A nanobody against 60S ribosomal protein L30

The target, 60S ribosomal protein L30 from Cryptophyceae: METKKTKHVLDSFKTRLNLVIKNGRFSIGYKTTIKLLKKGKCKLVIIANNCLSYRRLELEYYAMLNKCPVNHFFGDNIHLGNICGKPFGSCCFGILDSGNVDVSTFFE

The starting nanobody, numbered sequentially rather than by an antibody scheme: QVQLVESGGGSVQAGGSLRLSCAASGQTSSIKIWGWFRQAPGKEREGVAALLSDGSSTYYADSVKGRFTVSLDNAKNTVYLQMNSLKPEDTALYYCAAVNLPFVPQVSPKIFDYWGQGTQVTVSA

Here is the predicted structure of the unmutated complex.
């Protein structure tokens, strides 16, 4: 049972992420995202709460080295995948180019 | 409706420990995510920890990882925040919060619906 305020925040997050998918450059999944993080290509990384500890620590480490902000998504890989419009789970999502969306708006 | 009441705050020397409690009453079965937040003077309220009501998953802010532990006593409808190795930077008004969502895009005060009035934690050097 959601409140109107809470549903609006979730819908806004989902809408902005879908705009990045439509108009920007992104990565879905650990293997692709860690590769791009190591190259310093990511502007933001979103990590699901059930991401394996080794993978999460590695993603966080390279995000820190490349001064890439991290969104700690409090939901599992299935929830994150569904928000990205995918029928499968993903433990992380990388934003390389947010298009017309300011990366900071993912924290509203 | 859900009411949340925090307790356990106080003053402690750096390196010390405190355990905060948050007792819930009302329609507590609707709570899916519990959260702990804090607000230092002149700063924005920030997420500290969160926990799914089934106990399966937790979240901690980077600044508190390894020092703070969130837990839930379902029998008492009470969530706890064990704070160890406290630092002066941890000084803040600590809030308990809750929301009826199976996930949130981030542990942010804008997303949580129910709030306690807060309990003060002061850590002296």
């Amino acid at each position: 049972m959601e409140t109107k305020k809470t549903k609006h925040v979730l819908d806004s997050f989902k809408t902005r992420l879908n705009l990045v998918i439509k108009n920007g450059r992104f990565s879905i999944g650990y293997k692709t995202t860690i590769k791009l993080l190591k190259k310093g290509k990511c502007k933001l990384v979103i990590i699901a709460n059930n991401c394996l500890s080794y993978r999460r620590l590695e993603l966080e480490y390279y995000a820190m080295l490349n001064k890439c902000p991290v969104n700690h998504f409090f939901g599992d890989n299935i929830h994150l995948g569904n928000i990205c419009g995918k029928p499968f789970g993903s433990c992380c999502f990388g934003i390389l180019d947010s298009g017309n969306v300011d990366v900071s708006t993912f924290f509203e | 409706q859900v009411q949340l009441v925090e307790s356990g705050g106080g003053s402690v020397q750096a390196g010390g420990s405190l355990r905060l409690s948050c007792a819930a009453s009302g329609q507590t079965s609707s709570i899916k995510i519990w959260g702990w937040f804090r607000q230092a003077p002149g700063k924005e309220r920030e997420g500290v920890a969160a926990l799914l009501s089934d106990g399966s998953s937790t979240y901690y802010a980077d600044s508190v990882k390894g020092r703070f532990t969130v837990s839930l006593d379902n029998a008492k409808n009470t969530v706890y925040l064990q704070m160890n190795s406290l630092k002066p930077e941890d000084t803040a008004l600590y809030y308990c919060a809750a929301v009826n969502l199976p996930f949130v895009p981030q542990v942010s005060p804008k997303i949580f619906d129910y709030w306690g009035q807060g309990t003060q934690v002061t850590v002296s050097a």

The site centred on target Phe74, a loop residue surrounded by binder Ile33 of CDR1, Ala50, Leu52 and Tyr59 of CDR2, and Val104 and Val107 of CDR3. Alongside it, binder Phe103 and Pro105 covered a largely hydrophobic patch formed by target Leu10, Phe13, Phe73, His79 and Ile83. At the edges, CDR2 hydrogen-bonded to target Asn49, and CDR3 to target Thr3 and Thr6. All structures and effects on binding described here were computed, not measured.

1. Tyr59→Phe + Val107→Lys was predicted to weaken affinity greatly relative to the starting nanobody, which remained the current lead. Binder Tyr59 had rested against target His72 and Phe74, and binder Val107 against Phe74. The variant could not be placed reliably on the target. A charged lysine beside an aromatic cluster was a plausible liability, although this design alone could not separate the two changes.

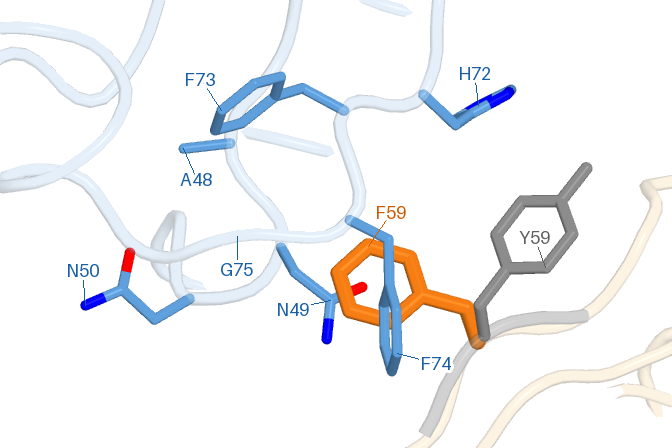
Tyr59→Phe laid onto the earlier pose near target His72 and Phe74, with the old side chain gray, the new one orange and target residues blue. The close-ups each come from a single predicted structure, whose polar contacts are dashed; some don't hold up in repeat predictions, and the text doesn't count them.

2. For Ala50→Thr + Tyr59→Ile, the prediction was weaker binding than the current lead. Both original side chains had touched target Phe74, and no dependable binding mode emerged once they were replaced. Threonine and isoleucine branch close to the backbone, so either might have fitted poorly around that ring.

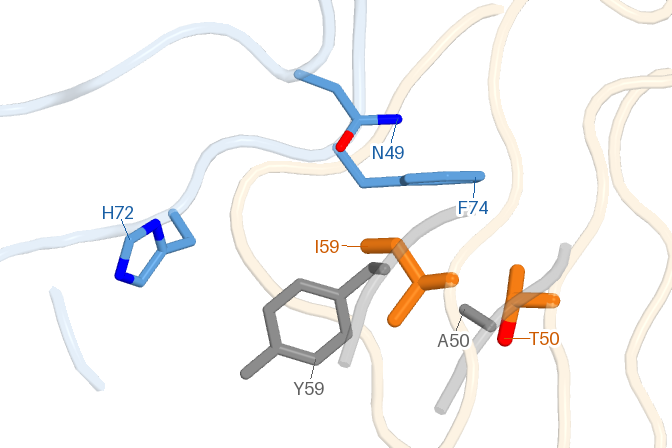
Ala50→Thr + Tyr59→Ile, with target Asn49, His72 and Phe74.

3. Carrying Pro105→Phe, the binder was impaired in modelled binding. The proline had lain against target Leu10, Phe13 and Phe73, whereas the position of the phenylalanine was uncertain. The change added bulk and released proline's restraint on the backbone, either of which might have unsettled CDR3 in this sequence.

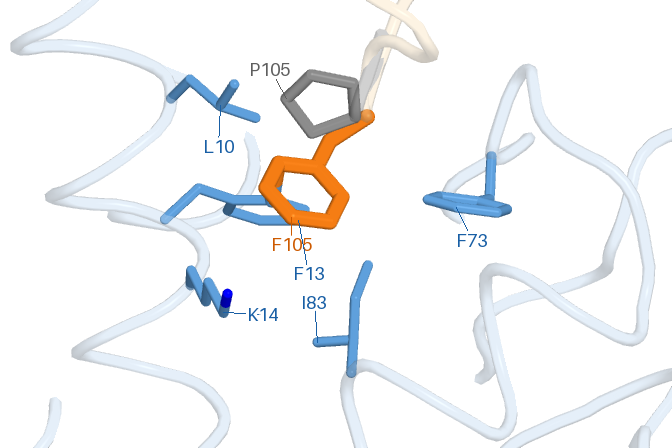
Pro105→Phe, with target Leu10, Phe13 and Phe73.

4. The Val99→Met + Ile111→Leu variant was expected to bind less well. Binder Val99 had only grazed target Thr6, while binder Ile111 had touched target Val9 and made a backbone hydrogen bond to Thr6. The new complex was too uncertain to interpret, and the loss could not be assigned to either CDR3 change.

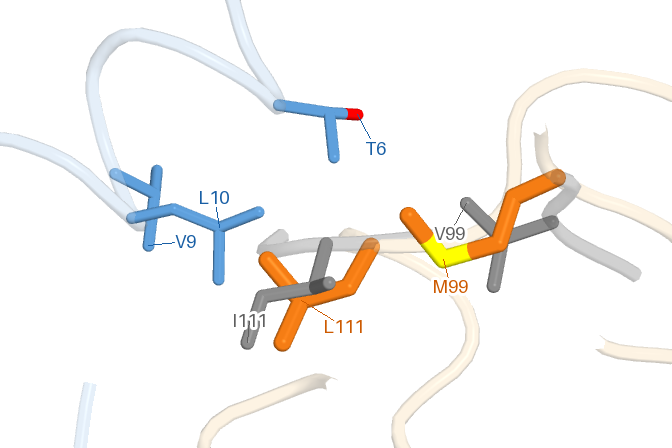
Val99→Met + Ile111→Leu, with target Thr6, Val9 and Leu10.

5. With Tyr59→Phe alone in place, the binder was predicted to bind about as before, and the current lead was kept. Phenylalanine met target His72 and Phe74 just as tyrosine had, suggesting that the hydroxyl contributed little. This also pointed to Val107→Lys as the likely cause of the loss in design 1.

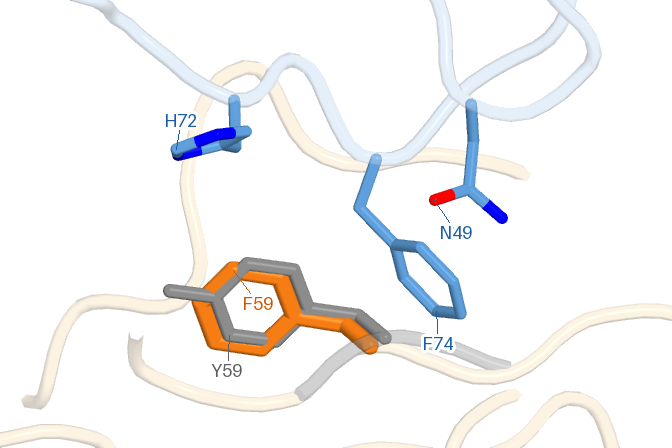
Tyr59→Phe, with target Asn49, His72 and Phe74.

6. The result for Phe103→Leu was that computed binding deteriorated. This CDR3 ring had nestled among target Phe73, His79 and Ile83, and the leucine variant found no convincing placement. Since leucine is also hydrophobic, the patch probably favored the larger, flatter surface of an aromatic side chain.

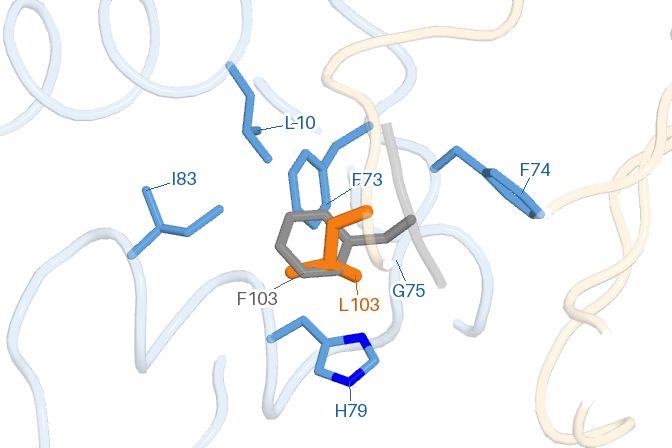
Phe103→Leu, with target Phe73, His79 and Ile83.

7. Ser57→Met was predicted to improve affinity greatly, and this design became the current lead. In CDR2, the serine's hydrogen bond to target Asn49 gave way to methionine packing across target Asn49, Phe74 and Gly75, while binder Leu52 lost its close contact with Phe74. The long, flexible side chain apparently gained more by covering the target loop than was lost with the hydrogen bond.

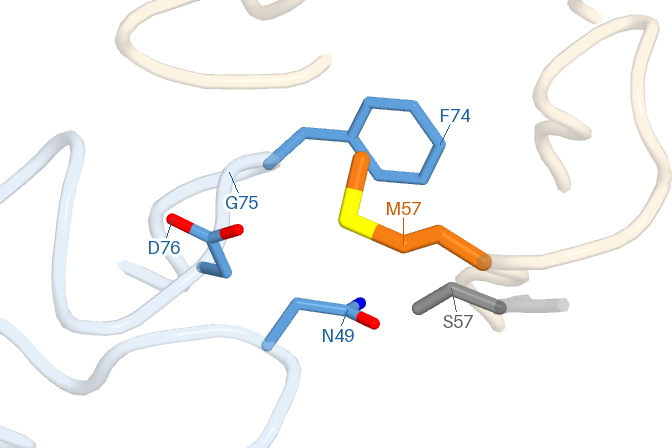
Ser57→Met, with target Asn49, Phe74, Gly75 and Asp76.

8. For Pro105→Phe, now alongside Met57, the prediction was much weaker binding than the current lead. Proline had contacted target Leu10 and Phe13, and its replacement again left the complex poorly defined. The added packing in CDR2 was evidently not enough to accommodate this change in CDR3.

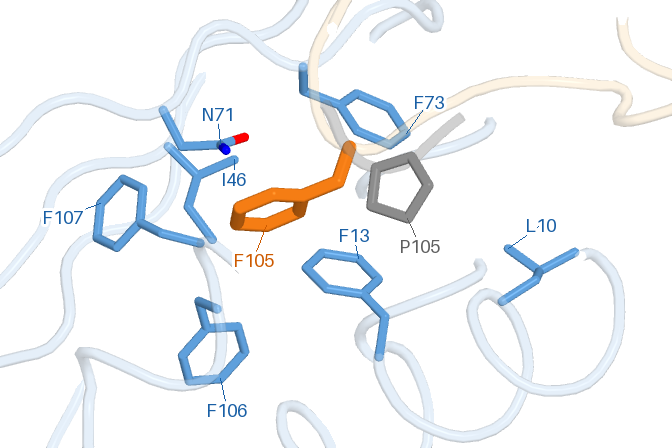
Pro105→Phe, with target Leu10, Phe13, Ile46 and Phe73.

9. Carrying Ile111→Ser, the binder was improved in modelled binding and became the current lead, retaining Met57. Serine merely brushed target Thr6, giving up the backbone hydrogen bond there and the contact with target Val9. Elsewhere, binder Asp113 settled against Thr6, and binder Tyr59 lost its packing against target His72. A smaller, polar residue may have eased the fit of CDR3 along this helix, but the contacts did not clearly explain the gain.

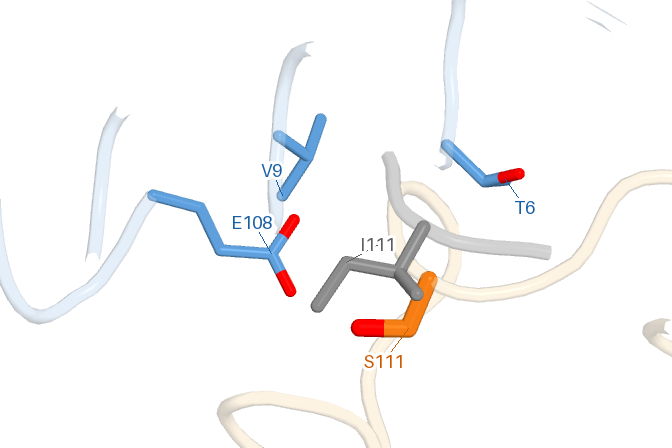
Ile111→Ser, with target Thr6, Val9 and Glu108.

10. The Pro105→Phe variant of the binder bearing Met57 and Ser111 was expected to bind far worse. Proline's contacts with target Leu10 and Phe13 were exchanged for an arrangement that could not be modelled with confidence. Reducing the side chain at binder position 111 had not made the ring acceptable.

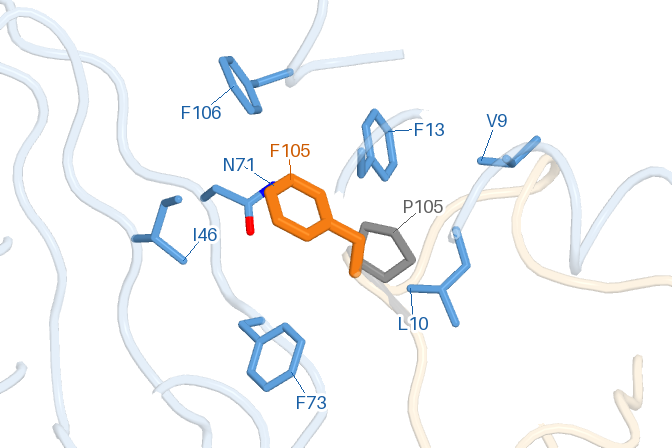
Pro105→Phe, with target Val9, Leu10, Phe13 and Phe73.

11. With Met57→Ser in place, the binder was predicted to hold the target more loosely, so methionine was kept. Serine recovered its hydrogen bond to target Asn49, and binder Leu52 returned to target Phe74. These apparently did not make up for methionine's reach across target Asn49, Phe74, Gly75 and Asp76, in agreement with design 7.

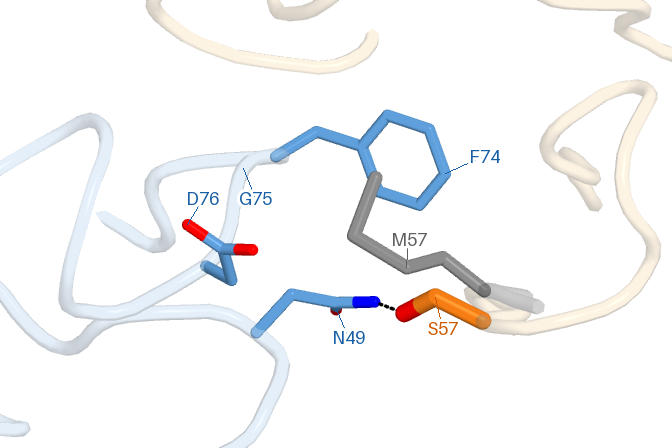
Met57→Ser, with target Asn49, Phe74, Gly75 and Asp76.

12. The result for Tyr59→Leu + Tyr114→Ser was that computed binding deteriorated sharply. Leucine still touched target Phe74, and neither residue at binder position 114 had a lasting target contact, yet the nanobody shifted on the target. The ring at 59 may have seated CDR2, or the ring at 114 may have supported CDR3; the pair left this unresolved.

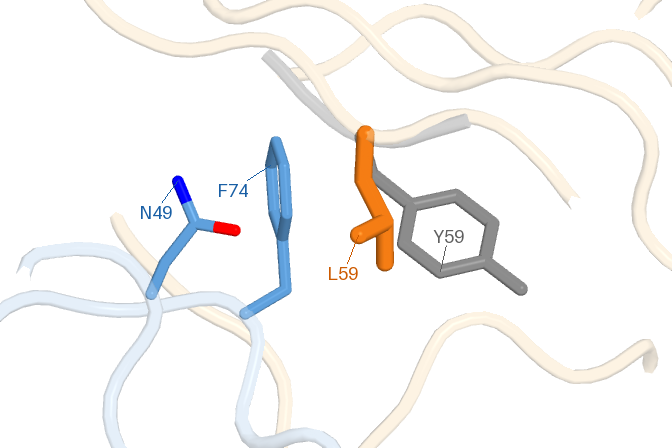
Tyr59→Leu, with target Asn49 and Phe74.

13. Ser111→Asn was predicted to leave affinity essentially as it was, and serine stayed. Asparagine lightly touched target Val9 as well as Thr6, while binder Lys110 gained packing against Val9 and a hydrogen bond to the backbone of target Glu108. These additions brought no clear benefit, suggesting that either small polar residue suited this edge.

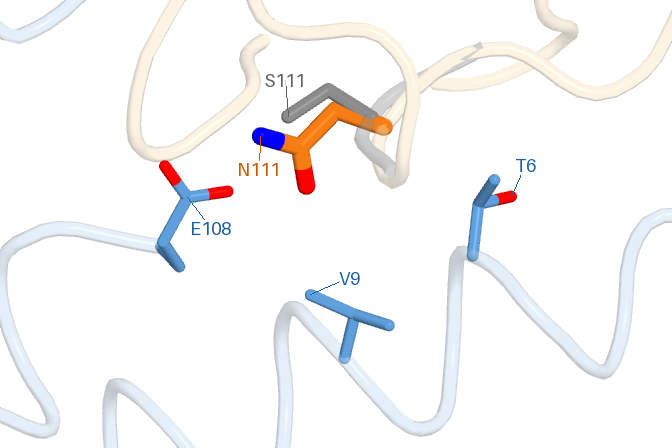
Ser111→Asn, with target Thr6, Val9 and Glu108.

14. For Ile33→Leu, the prediction was much weaker binding than the current lead. Both isomers lay against target Phe74, so the contacts did not account for the loss. Because size and hydrophobicity hardly changed, the position of the branch may have mattered, either for fitting the ring or for supporting CDR1.

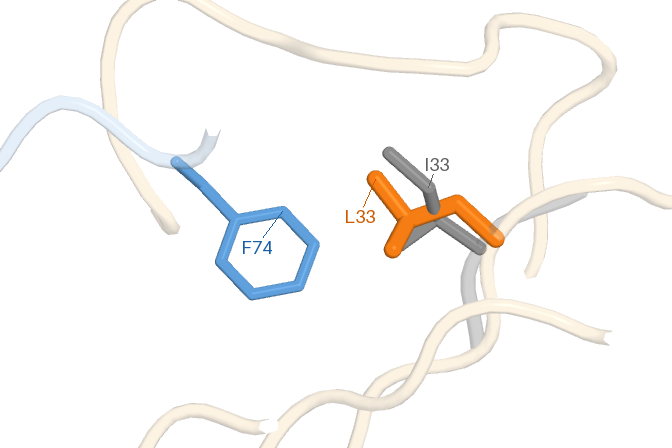
Ile33→Leu, with target Phe74.

15. Carrying Leu52→Asn + Pro105→Phe, the binder was improved in modelled binding and became the current lead. Where proline had met target Leu10 and Phe13, phenylalanine reached target Phe13, Ile46, Asn71, Phe73, Ile83 and Phe106, a mostly hydrophobic pocket suited to an aromatic ring, and made a backbone hydrogen bond to Asn71. Binder Tyr59 regained target His72, and binder Leu101 met target Lys7. Only Asn52 distinguished this binder from design 10, so it appeared to enable the new fit. The contacts did not show how, since asparagine, like leucine, only skimmed target Phe74, and Leu52→Asn was never tried alone.

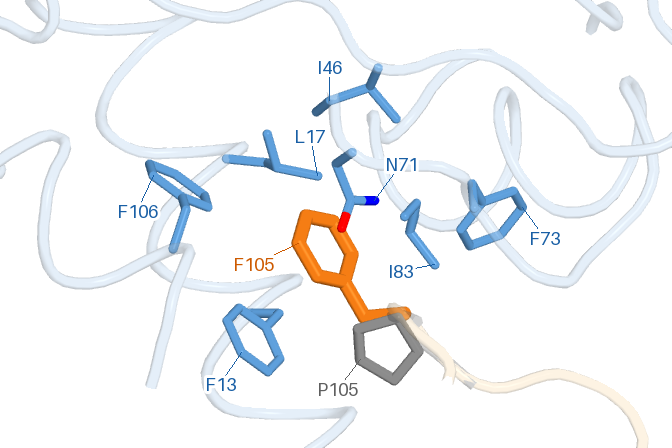
Pro105→Phe, with target Phe13, Ile46, Asn71, Phe73, Ile83 and Phe106.

16. The Phe105→Val variant was expected to bind less well than the current lead. Valine kept the backbone hydrogen bond to target Asn71 and touched target Leu10, Phe13 and Phe107, but lost the rest of the pocket. Binder Gln106 gained packing against target Phe107 while losing its hydrogen bond to the backbone of target Phe106, and binder Asn100 and Leu101 lost their packing against target Thr3 and Lys7, respectively. Valine was probably too short to fill the space the ring had occupied.

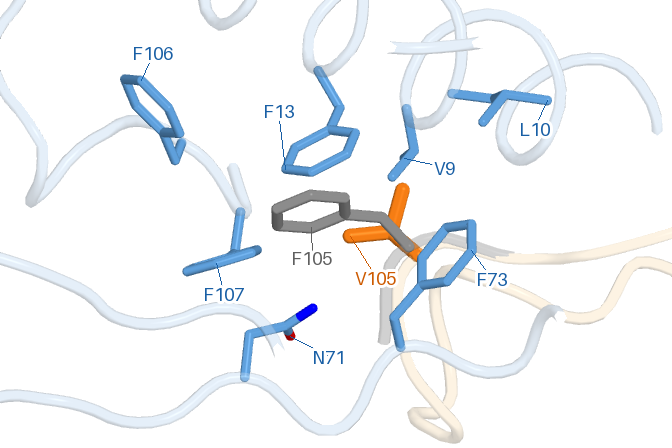
Phe105→Val, with target Leu10, Phe13, Asn71 and Phe107.

The best overall was design 15, which carried Leu52→Asn + Ser57→Met + Pro105→Phe + Ile111→Ser. Its interface was confidently modelled, and its predicted binding was far better than that of the starting nanobody.

Its sequence: QVQLVESGGGSVQAGGSLRLSCAASGQTSSIKIWGWFRQAPGKEREGVAALNSDGSMTYYADSVKGRFTVSLDNAKNTVYLQMNSLKPEDTALYYCAAVNLPFVFQVSPKSFDYWGQGTQVTVSA

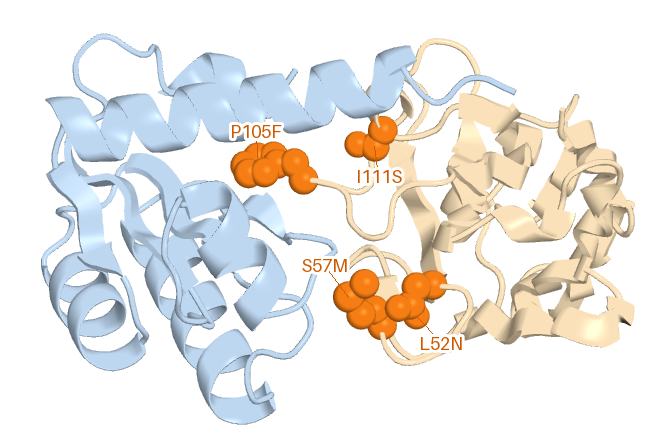
The whole final complex, with the target pale blue, the binder pale orange and the side chains that differ from the start as orange spheres.

The predictions favored a binder that enclosed target Phe74 in closely fitted, largely nonpolar side chains: Ile33, Ala50, Met57, Val104, Val107 and a ring at 59, where tyrosine and phenylalanine performed alike. On the neighboring hydrophobic patch they favored binder Phe103 and Phe105, the latter only together with Asn52. Hydrogen bonds from binder Thr58 to target Asn49, binder Val104 to target Phe74, and binder Phe105 and Gln106 to target Asn71 accompanied this packing. At binder position 111, a small polar residue was preferred.

The predictions argued against leucine at binder position 33 or 103, serine at 57, valine at 105, and phenylalanine at 105 while Leu52 remained. Lysine at 107 and aliphatic residues at 59 also appeared unfavorable, although these were tried only in paired changes.